A helical minibinder on a DUF2513 protein

The surface that the binder covers on this DUF2513 domain-containing protein from Bacillaceae is made mostly of strands, with contributions from loops and helices. It mixes aromatic and aliphatic side chains with charged ones, most of them basic.

Target sequence: MKLNHDCVRALLLVVEDDTSGGYLFLRHLKAAPSLSAYSDDEILYTASKLREAGFVHAKPVRGSNKIMDMVISEITWEGHEFLDNIRDHKVWKATKEATSKVASTSITIVADVAKSYISKKLGLS

Starting binder, 68 residues: SLVKEVLDFLFKNDIDSDELRRHVYEFSEAERKFEEAGGGDEALRARVEASERALRRIFAEVQREAAQ

Modelled complex:
């Protein structure tokens, strides 16, 4: 499955917006309107990649040769930094356009591109 | 709640137990289904009670192992 970067951004925003202080299962993620267009498999895959990248703390629930759920506890420091950079729609559009020219779907490359774009726009690099 | 207690334990101590994670998920799902059915379904209540007993048993086992 290819990583959908719009699903990455939407998932992080849903987790951030959750003020319950509790844990999020797939059913909570699916309840968010912004995630309703993505399949269960795509949401779980996205959460898995965010966990691997160190952007969320999460633990998988496995069964029958697959991940059945992903329990998310919080966004990490690195995840918050990434989300803050891509929150602005102009930054996000520019980041997607820049990363679409390469074969990589790596979250860390997307994060580096977003950070670089902001630095350039502010005149810091 | 028991779900929150088990998840707090899992994340706070970075516990790697697929079995405990499956049991907390199953209990959480059994509770949800029972409540969605209105809270009167005897078969669903039995599933909640059975999954709770199983979760409490495995939770105690994992806590004991982690304390060693």
């Amino acid at each position: 499955m290819k990583l959908n970067h719009d699903c990455v951004r939407a998932l992080l925003l849903v987790v951030e917006d959750d003020t319950s202080g509790g844990y999020l299962f797939l059913r909570h993620l699916k309840a968010a309107p912004s995630l309703s267009a993505y399949s269960d498999d795509e949401i779980l895959y996205t959460a898995s990649k965010l966990r691997e990248a160190g952007f969320v703390h999460a633990k998988p629930v496995r069964g029958s040769n697959k991940i059945m759920d992903m329990v998310i506890s919080e966004i990490t420091w690195e995840g918050h930094e990434f989300l803050d950079n891509i929150r602005d729609h102009k930054v996000w559009k520019a980041t997607k356009e820049a990363t679409s020219k390469v074969a990589s779907t790596s979250i860390t490359i997307v994060a580096d591109v977003a950070k670089s774009y902001i630095s350039k726009k502010l005149g810091l690099s | 709640s028991l779900v929150k207690e088990v998840l707090d334990f899992l994340f706070k101590n970075d516990i790697d137990s697929d079995e405990l994670r499956r049991h907390v998920y199953e209990f959480s799902e059994a509770e949800r289904k029972f409540e969605e059915a209105g809270g009167g379904d005897e078969a669903l209540r039995a599933r909640v009670e059975a999954s709770e007993r199983a979760l409490r048993r495995i939770f105690a086992e994992v806590q004991r192992e982690a304390a060693q």

The binder's first helix lies against target Tyr23, Phe25 and Val71, its connecting loop meets target Lys59, and its second helix extends from target Arg62 to Arg27. All structures and effects on binding described here come from computation rather than measurement. Each variant is made from the incumbent, the best design so far, and compared with it.

The first variant combines F11I and I15L. Binder Phe11 rests against target Tyr23, Ala58, Lys59, Val71 and Ser73, while the backbone of binder Ile15 hydrogen-bonds to that lysine. Predicted affinity decreases sharply, and the binder cannot be placed reliably. Loss of the ring is a plausible cause, but the two changes cannot be separated.

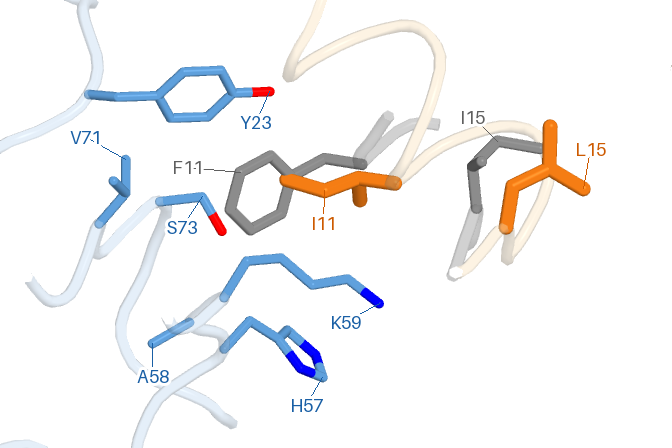
F11I and I15L, with old side chains in gray, new ones in orange, and target residues including Tyr23, Lys59 and Val71 in blue. Each close-up shows one of several predicted models, with close polar atoms joined by dashes; the text counts only contacts that most of the models share.

D8T alters an aspartate that hydrogen-bonds to target Tyr23 through both backbone and side chain. Predicted affinity decreases. Threonine keeps both bonds, so the contacts do not explain the loss, though a carboxylate may be the better acceptor.

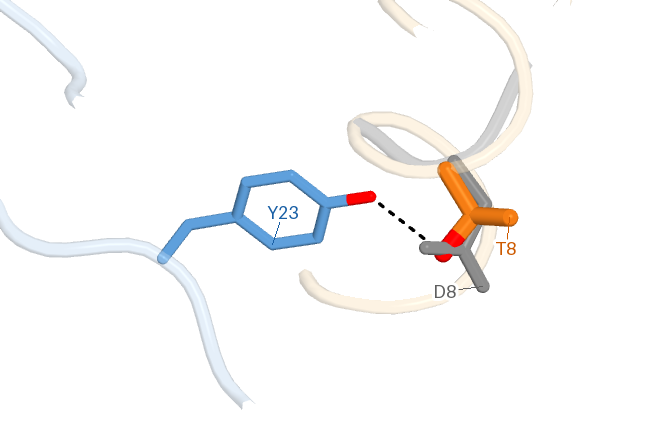
D8T beside target Tyr23.

F11Y adds a hydroxyl to the binder ring lying between target Tyr23 and the strands. The result is a large decrease in predicted affinity, with no dependable binding geometry. The site probably lacks the room or the polar partner that this hydroxyl needs.

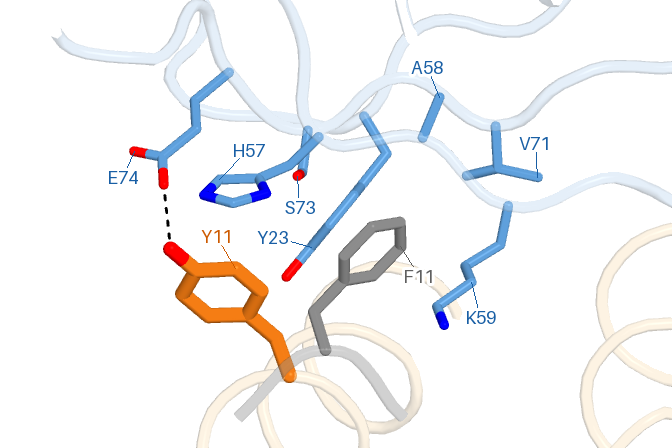
F11Y with target Tyr23, Lys59, Ser73 and Glu74.

F11K replaces the same ring, while S28H replaces a serine hydrogen-bonded to target Arg27. Predicted affinity decreases steeply. The histidine keeps that bond and touches target Phe25, but the lysine trades the ring's contacts for a salt bridge to target Glu74, and the binder loop's contacts with target Lys59 rearrange. Ion pairing seems a poor substitute for the lost packing, although either change may contribute.

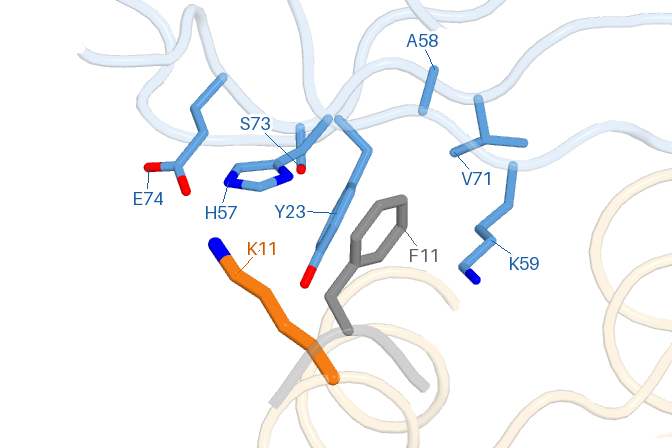
F11K with target Tyr23, Lys59, Val71 and Glu74.

R22D and Y25K come together. Binder Arg22 only grazes target Val61 and Arg62, whereas binder Tyr25 lies across target Phe25, Val61, Met68 and Asp69. Predicted affinity decreases greatly. The new aspartate stays peripheral, and the lysine pairs with target Asp69 but leaves Phe25 and Met68, suggesting that the salt bridge does not repay the lost ring surface.

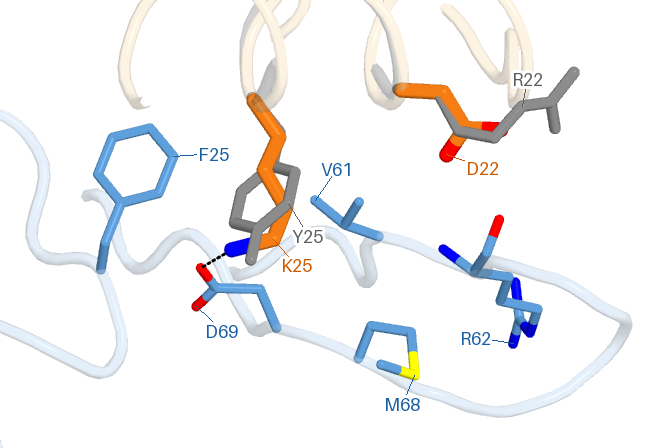
Y25K and R22D with target Phe25, Val61, Arg62, Met68 and Asp69.

F11W enlarges the ring facing target Tyr23, Lys59 and their neighbours. Predicted affinity decreases. Tryptophan retains those partners and adds a hydrogen bond to target Ser73, but binder Asp14 and Ile15 release target Lys59, and binder Tyr25 leaves target Phe25. The extra bulk appears to unsettle the surrounding interface.

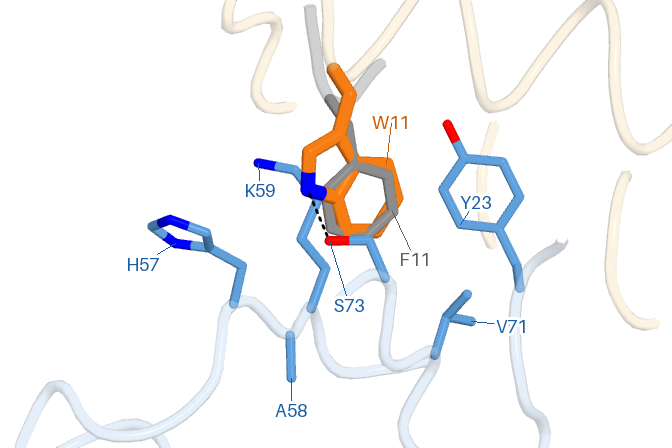
F11W with target Tyr23, Lys59, Val71 and Ser73.

L7I reshapes a leucine touching target Tyr23, Phe25 and Val71, and D14T removes a carboxylate paired with target Lys59. A sharp decrease in predicted affinity follows, and the binder's placement becomes uncertain. Branching near the helix backbone, the missing charge, or both could be responsible.

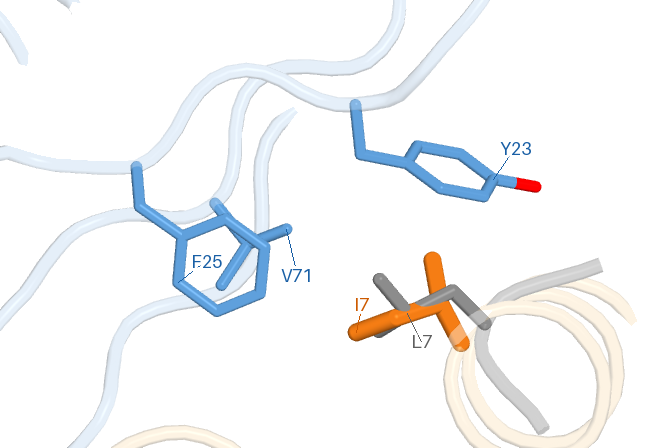
L7I with target Tyr23, Phe25 and Val71.

D8A and S28N change side chains that hydrogen-bond to target Tyr23 and Arg27, respectively. Predicted affinity decreases greatly. Alanine keeps only the backbone bond, and asparagine makes little contact. Binder Glu29 also loses its salt bridge to target Arg27, and binder Tyr25 leaves target Phe25, so the cost is probably spread across both helices.

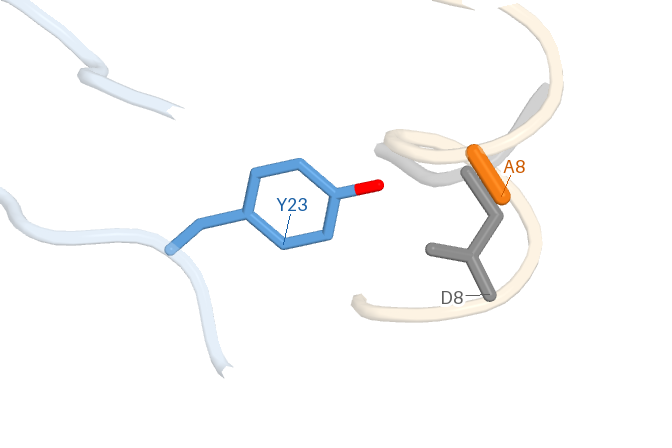
D8A beside target Tyr23.

D8W puts a large aromatic group in place of the aspartate bonded to target Tyr23. Predicted affinity decreases steeply, and only the backbone bond survives. Together with the milder loss for threonine, this suggests that the side-chain hydrogen bond matters.

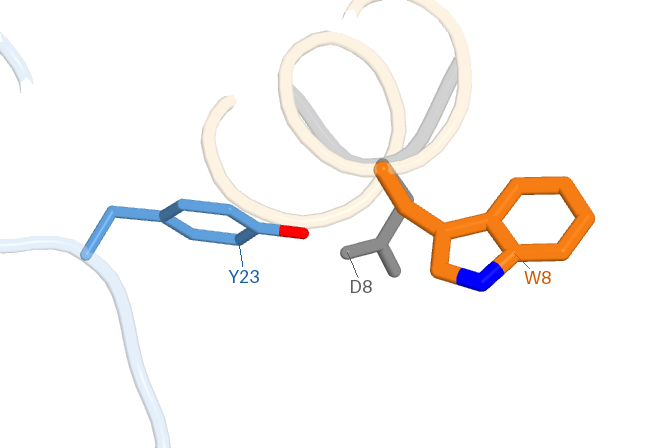
D8W beside target Tyr23.

L7M substitutes an unbranched chain for the leucine against target Tyr23, Phe25 and Val71. Predicted affinity decreases. Target Phe25 gains binder Val24 but loses binder positions 7 and 25, and binder Phe11 slips off target Val71. Leucine's shape seems to organize this cluster in a way that hydrophobicity alone does not.

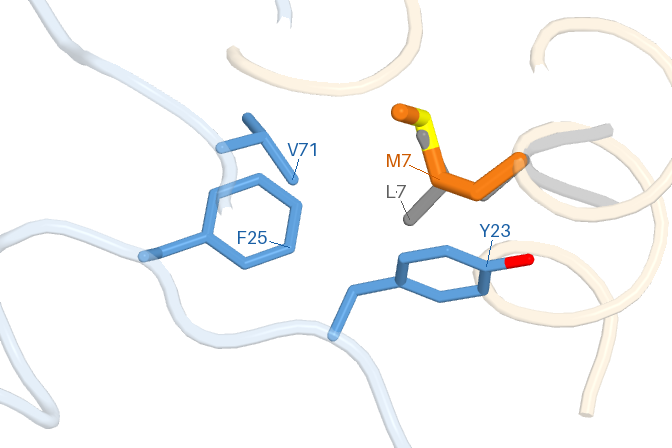
L7M with target Tyr23, Phe25 and Val71.

R32A trims a binder arginine that lies against target Arg27, positive charge beside positive charge. Predicted affinity increases, and this variant becomes the incumbent. Alanine still touches target Arg27, and binder Ser28 now reaches target Phe25. Relief of repulsion is the likely reason, even though binder Glu29 comes close to the similarly charged target Asp69.

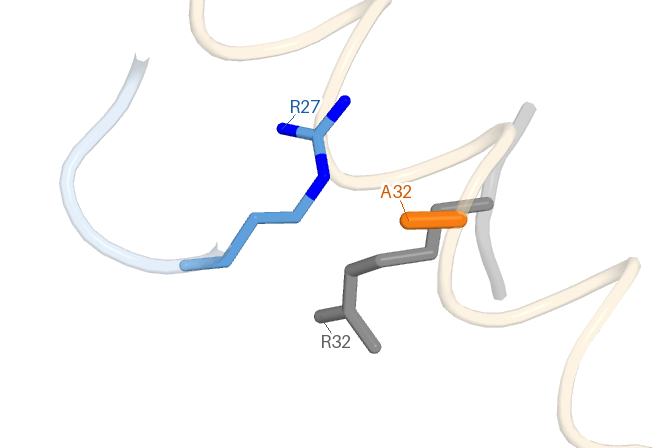
R32A beside target Arg27.

With Ala32 carried forward in the binder, F11Y and Y25K alter two rings, one by target Tyr23 and Lys59, the other on target Phe25, Val61 and Asp69. Predicted affinity decreases sharply, and no trustworthy complex emerges. F11Y did the same alone and may be sufficient here.

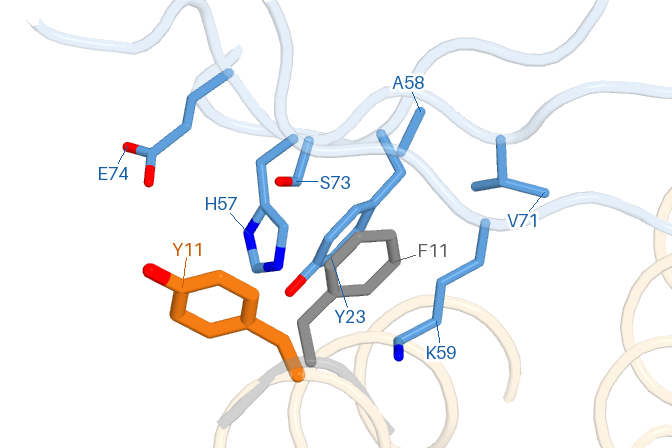
F11Y, laid onto the earlier design's pose, with target Tyr23, Lys59, Ser73 and Glu74.

F11Q puts an amide where the ring meets target Tyr23 and the strands, and R22D reverses a charge skirting target Val61 and Arg62. There is a large decrease in predicted affinity, without a well-defined bound arrangement. The lost ring is the likelier cause, given how little the arginine touches.

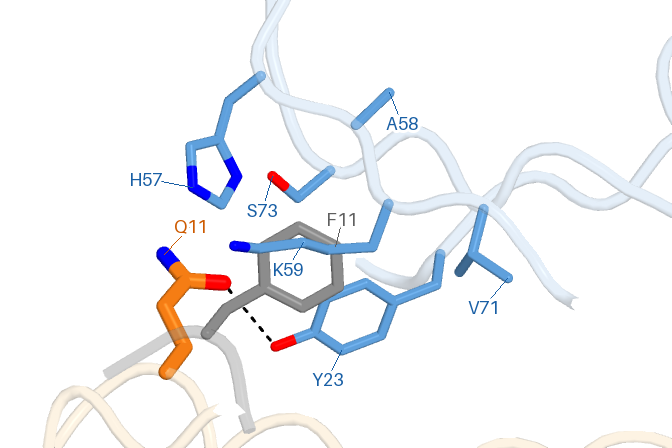
F11Q with target Tyr23, Ala58, Lys59 and Val71.

D8Y and F11Y place tyrosines at two binder positions that contact target Tyr23. Predicted affinity decreases greatly, and the mode of binding is unresolved. This agrees with the separate results for F11Y and for a bulky ring at position 8.

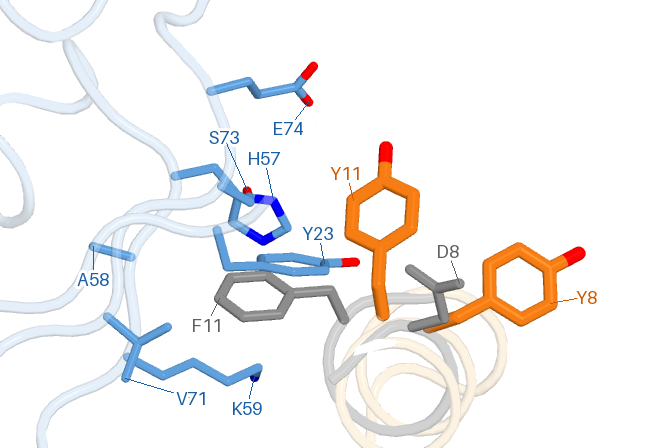
F11Y and D8Y, laid onto the earlier design's pose, with target Tyr23, Lys59 and Ser73.

F11H makes the ring against the target strands smaller and more polar, while E29Q neutralizes a glutamate paired with target Arg27 and near target Asp69. Predicted affinity decreases. Both new residues make only glancing contact, binder Leu7 leaves target Val71, and binder Leu10 and Asp14 leave target Lys59. These losses plausibly explain the decrease, but not why it is milder than with F11Y.

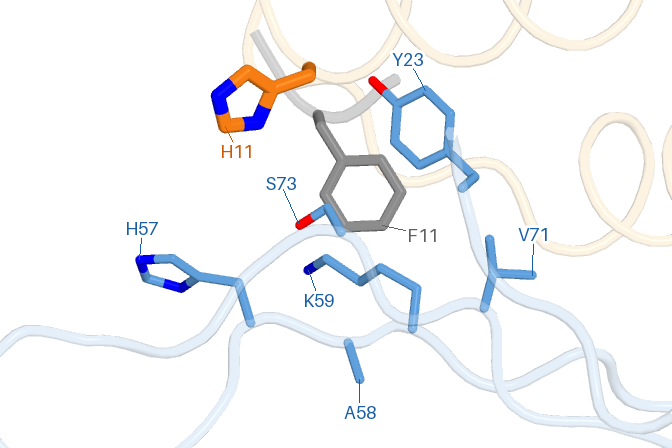
F11H with target Tyr23, Lys59, Val71 and Ser73.

L10E introduces a carboxylate where leucine leans on target Lys59. Predicted affinity is essentially unchanged, and the incumbent stays. The glutamate hardly reaches the lysine, binder Asp14 loses its salt bridge, and binder Phe11 leaves target Val71. A new contact between binder Arg22 and target Arg62 may partly compensate.

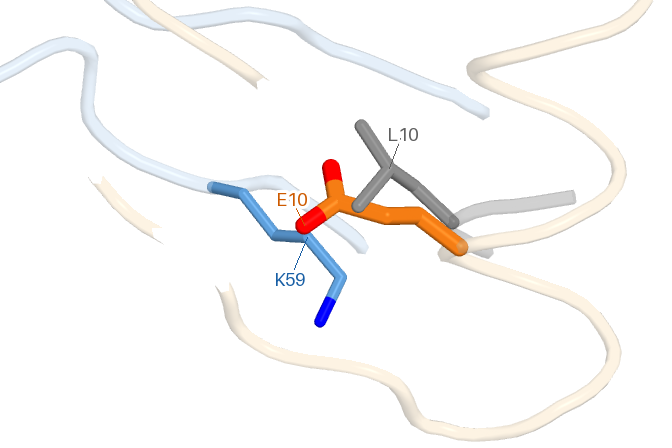
L10E beside target Lys59.

R21M and Y25H both alter the second helix. Binder Arg21 hydrogen-bonds to the backbone of target Pro60 and lies against the positive target Lys59, while binder Tyr25 covers target Phe25, Val61 and Asp69. Predicted affinity increases, and both changes pass into the incumbent. Methionine nestles against target Lys59, Val61 and Val71, and histidine keeps Val61 while hydrogen-bonding to Asp69. Binder Asp16 pairs with target Lys59 and binder Val24 meets target Phe25, although binder Phe11 leaves target Val71. Exchanging repulsion for nonpolar contact probably helps, as may the new hydrogen bond, but neither change is tested alone.

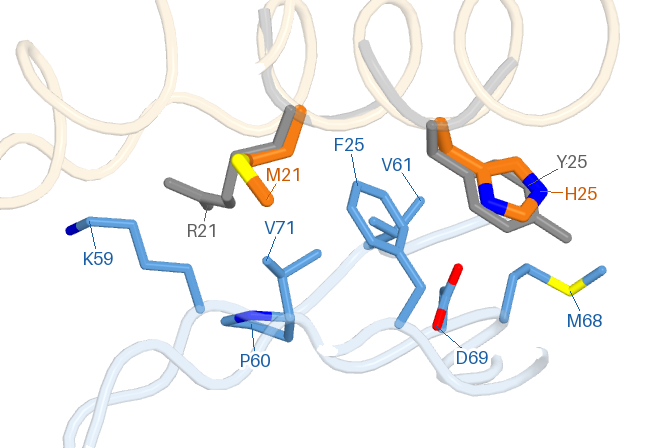
R21M and Y25H with target Phe25, Lys59, Val61, Asp69 and Val71.

L7F enlarges the leucine on target Tyr23, Phe25 and Val71, and M21A shortens the methionine on target Lys59, Val61 and Val71. Predicted affinity decreases sharply. Phenylalanine keeps leucine's partners, but alanine merely brushes target Pro60 and Val61, and binder Val24 loses target Phe25. The vacated space is a likely cause, though crowding by the new ring cannot be excluded.

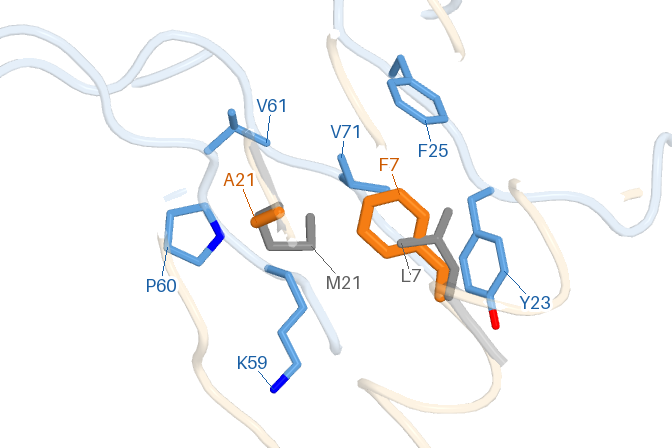
L7F and M21A with target Tyr23, Phe25, Lys59, Val61 and Val71.

The best design overall carries R21M, Y25H and R32A. Its predicted affinity is far higher than that of the start, and its interface is modelled with confidence.

Final binder: SLVKEVLDFLFKNDIDSDELMRHVHEFSEAEAKFEEAGGGDEALRARVEASERALRRIFAEVQREAAQ

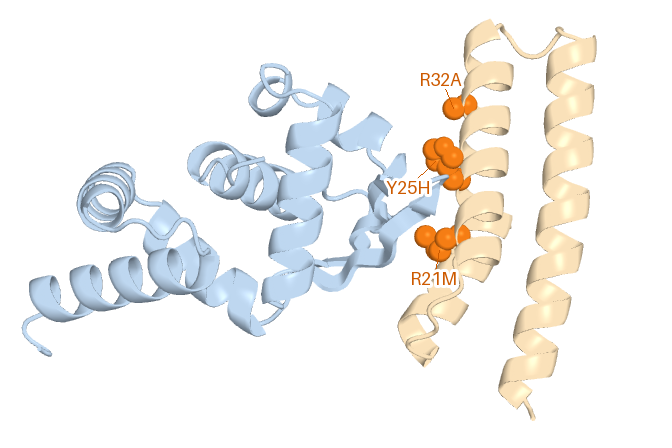
The final complex, with the target in pale blue, the binder in pale orange, and side chains that differ from the start as orange spheres.

On this target, the predictions favor closely fitted nonpolar side chains at the centre of the interface. Binder Leu7 meets target Tyr23, Phe25 and Val71, binder Phe11 sits between target Tyr23 and the strands, and binder Met21 covers target Lys59, Val61 and Val71. The methionine is favored in company with binder His25, which hydrogen-bonds to target Asp69. Around them, binder Asp8 bonds to target Tyr23, and the target's basic residues find acidic or polar partners: Arg51 and Lys59 in binder Asp16, Arg62 in binder Asp18, and Arg27 in binder Ser28 and Glu29.

The predictions also favor a small neutral residue over arginine at binder position 32, and positive charge may be similarly unwelcome at position 21. They argue against reshaping Leu7, making Phe11 larger or more polar, or giving up the side-chain hydrogen bond of Asp8. Paired changes further caution against lysine at position 25 and alanine at position 21. An added salt bridge or hydrogen bond is not expected to help when it costs much of the surrounding packing.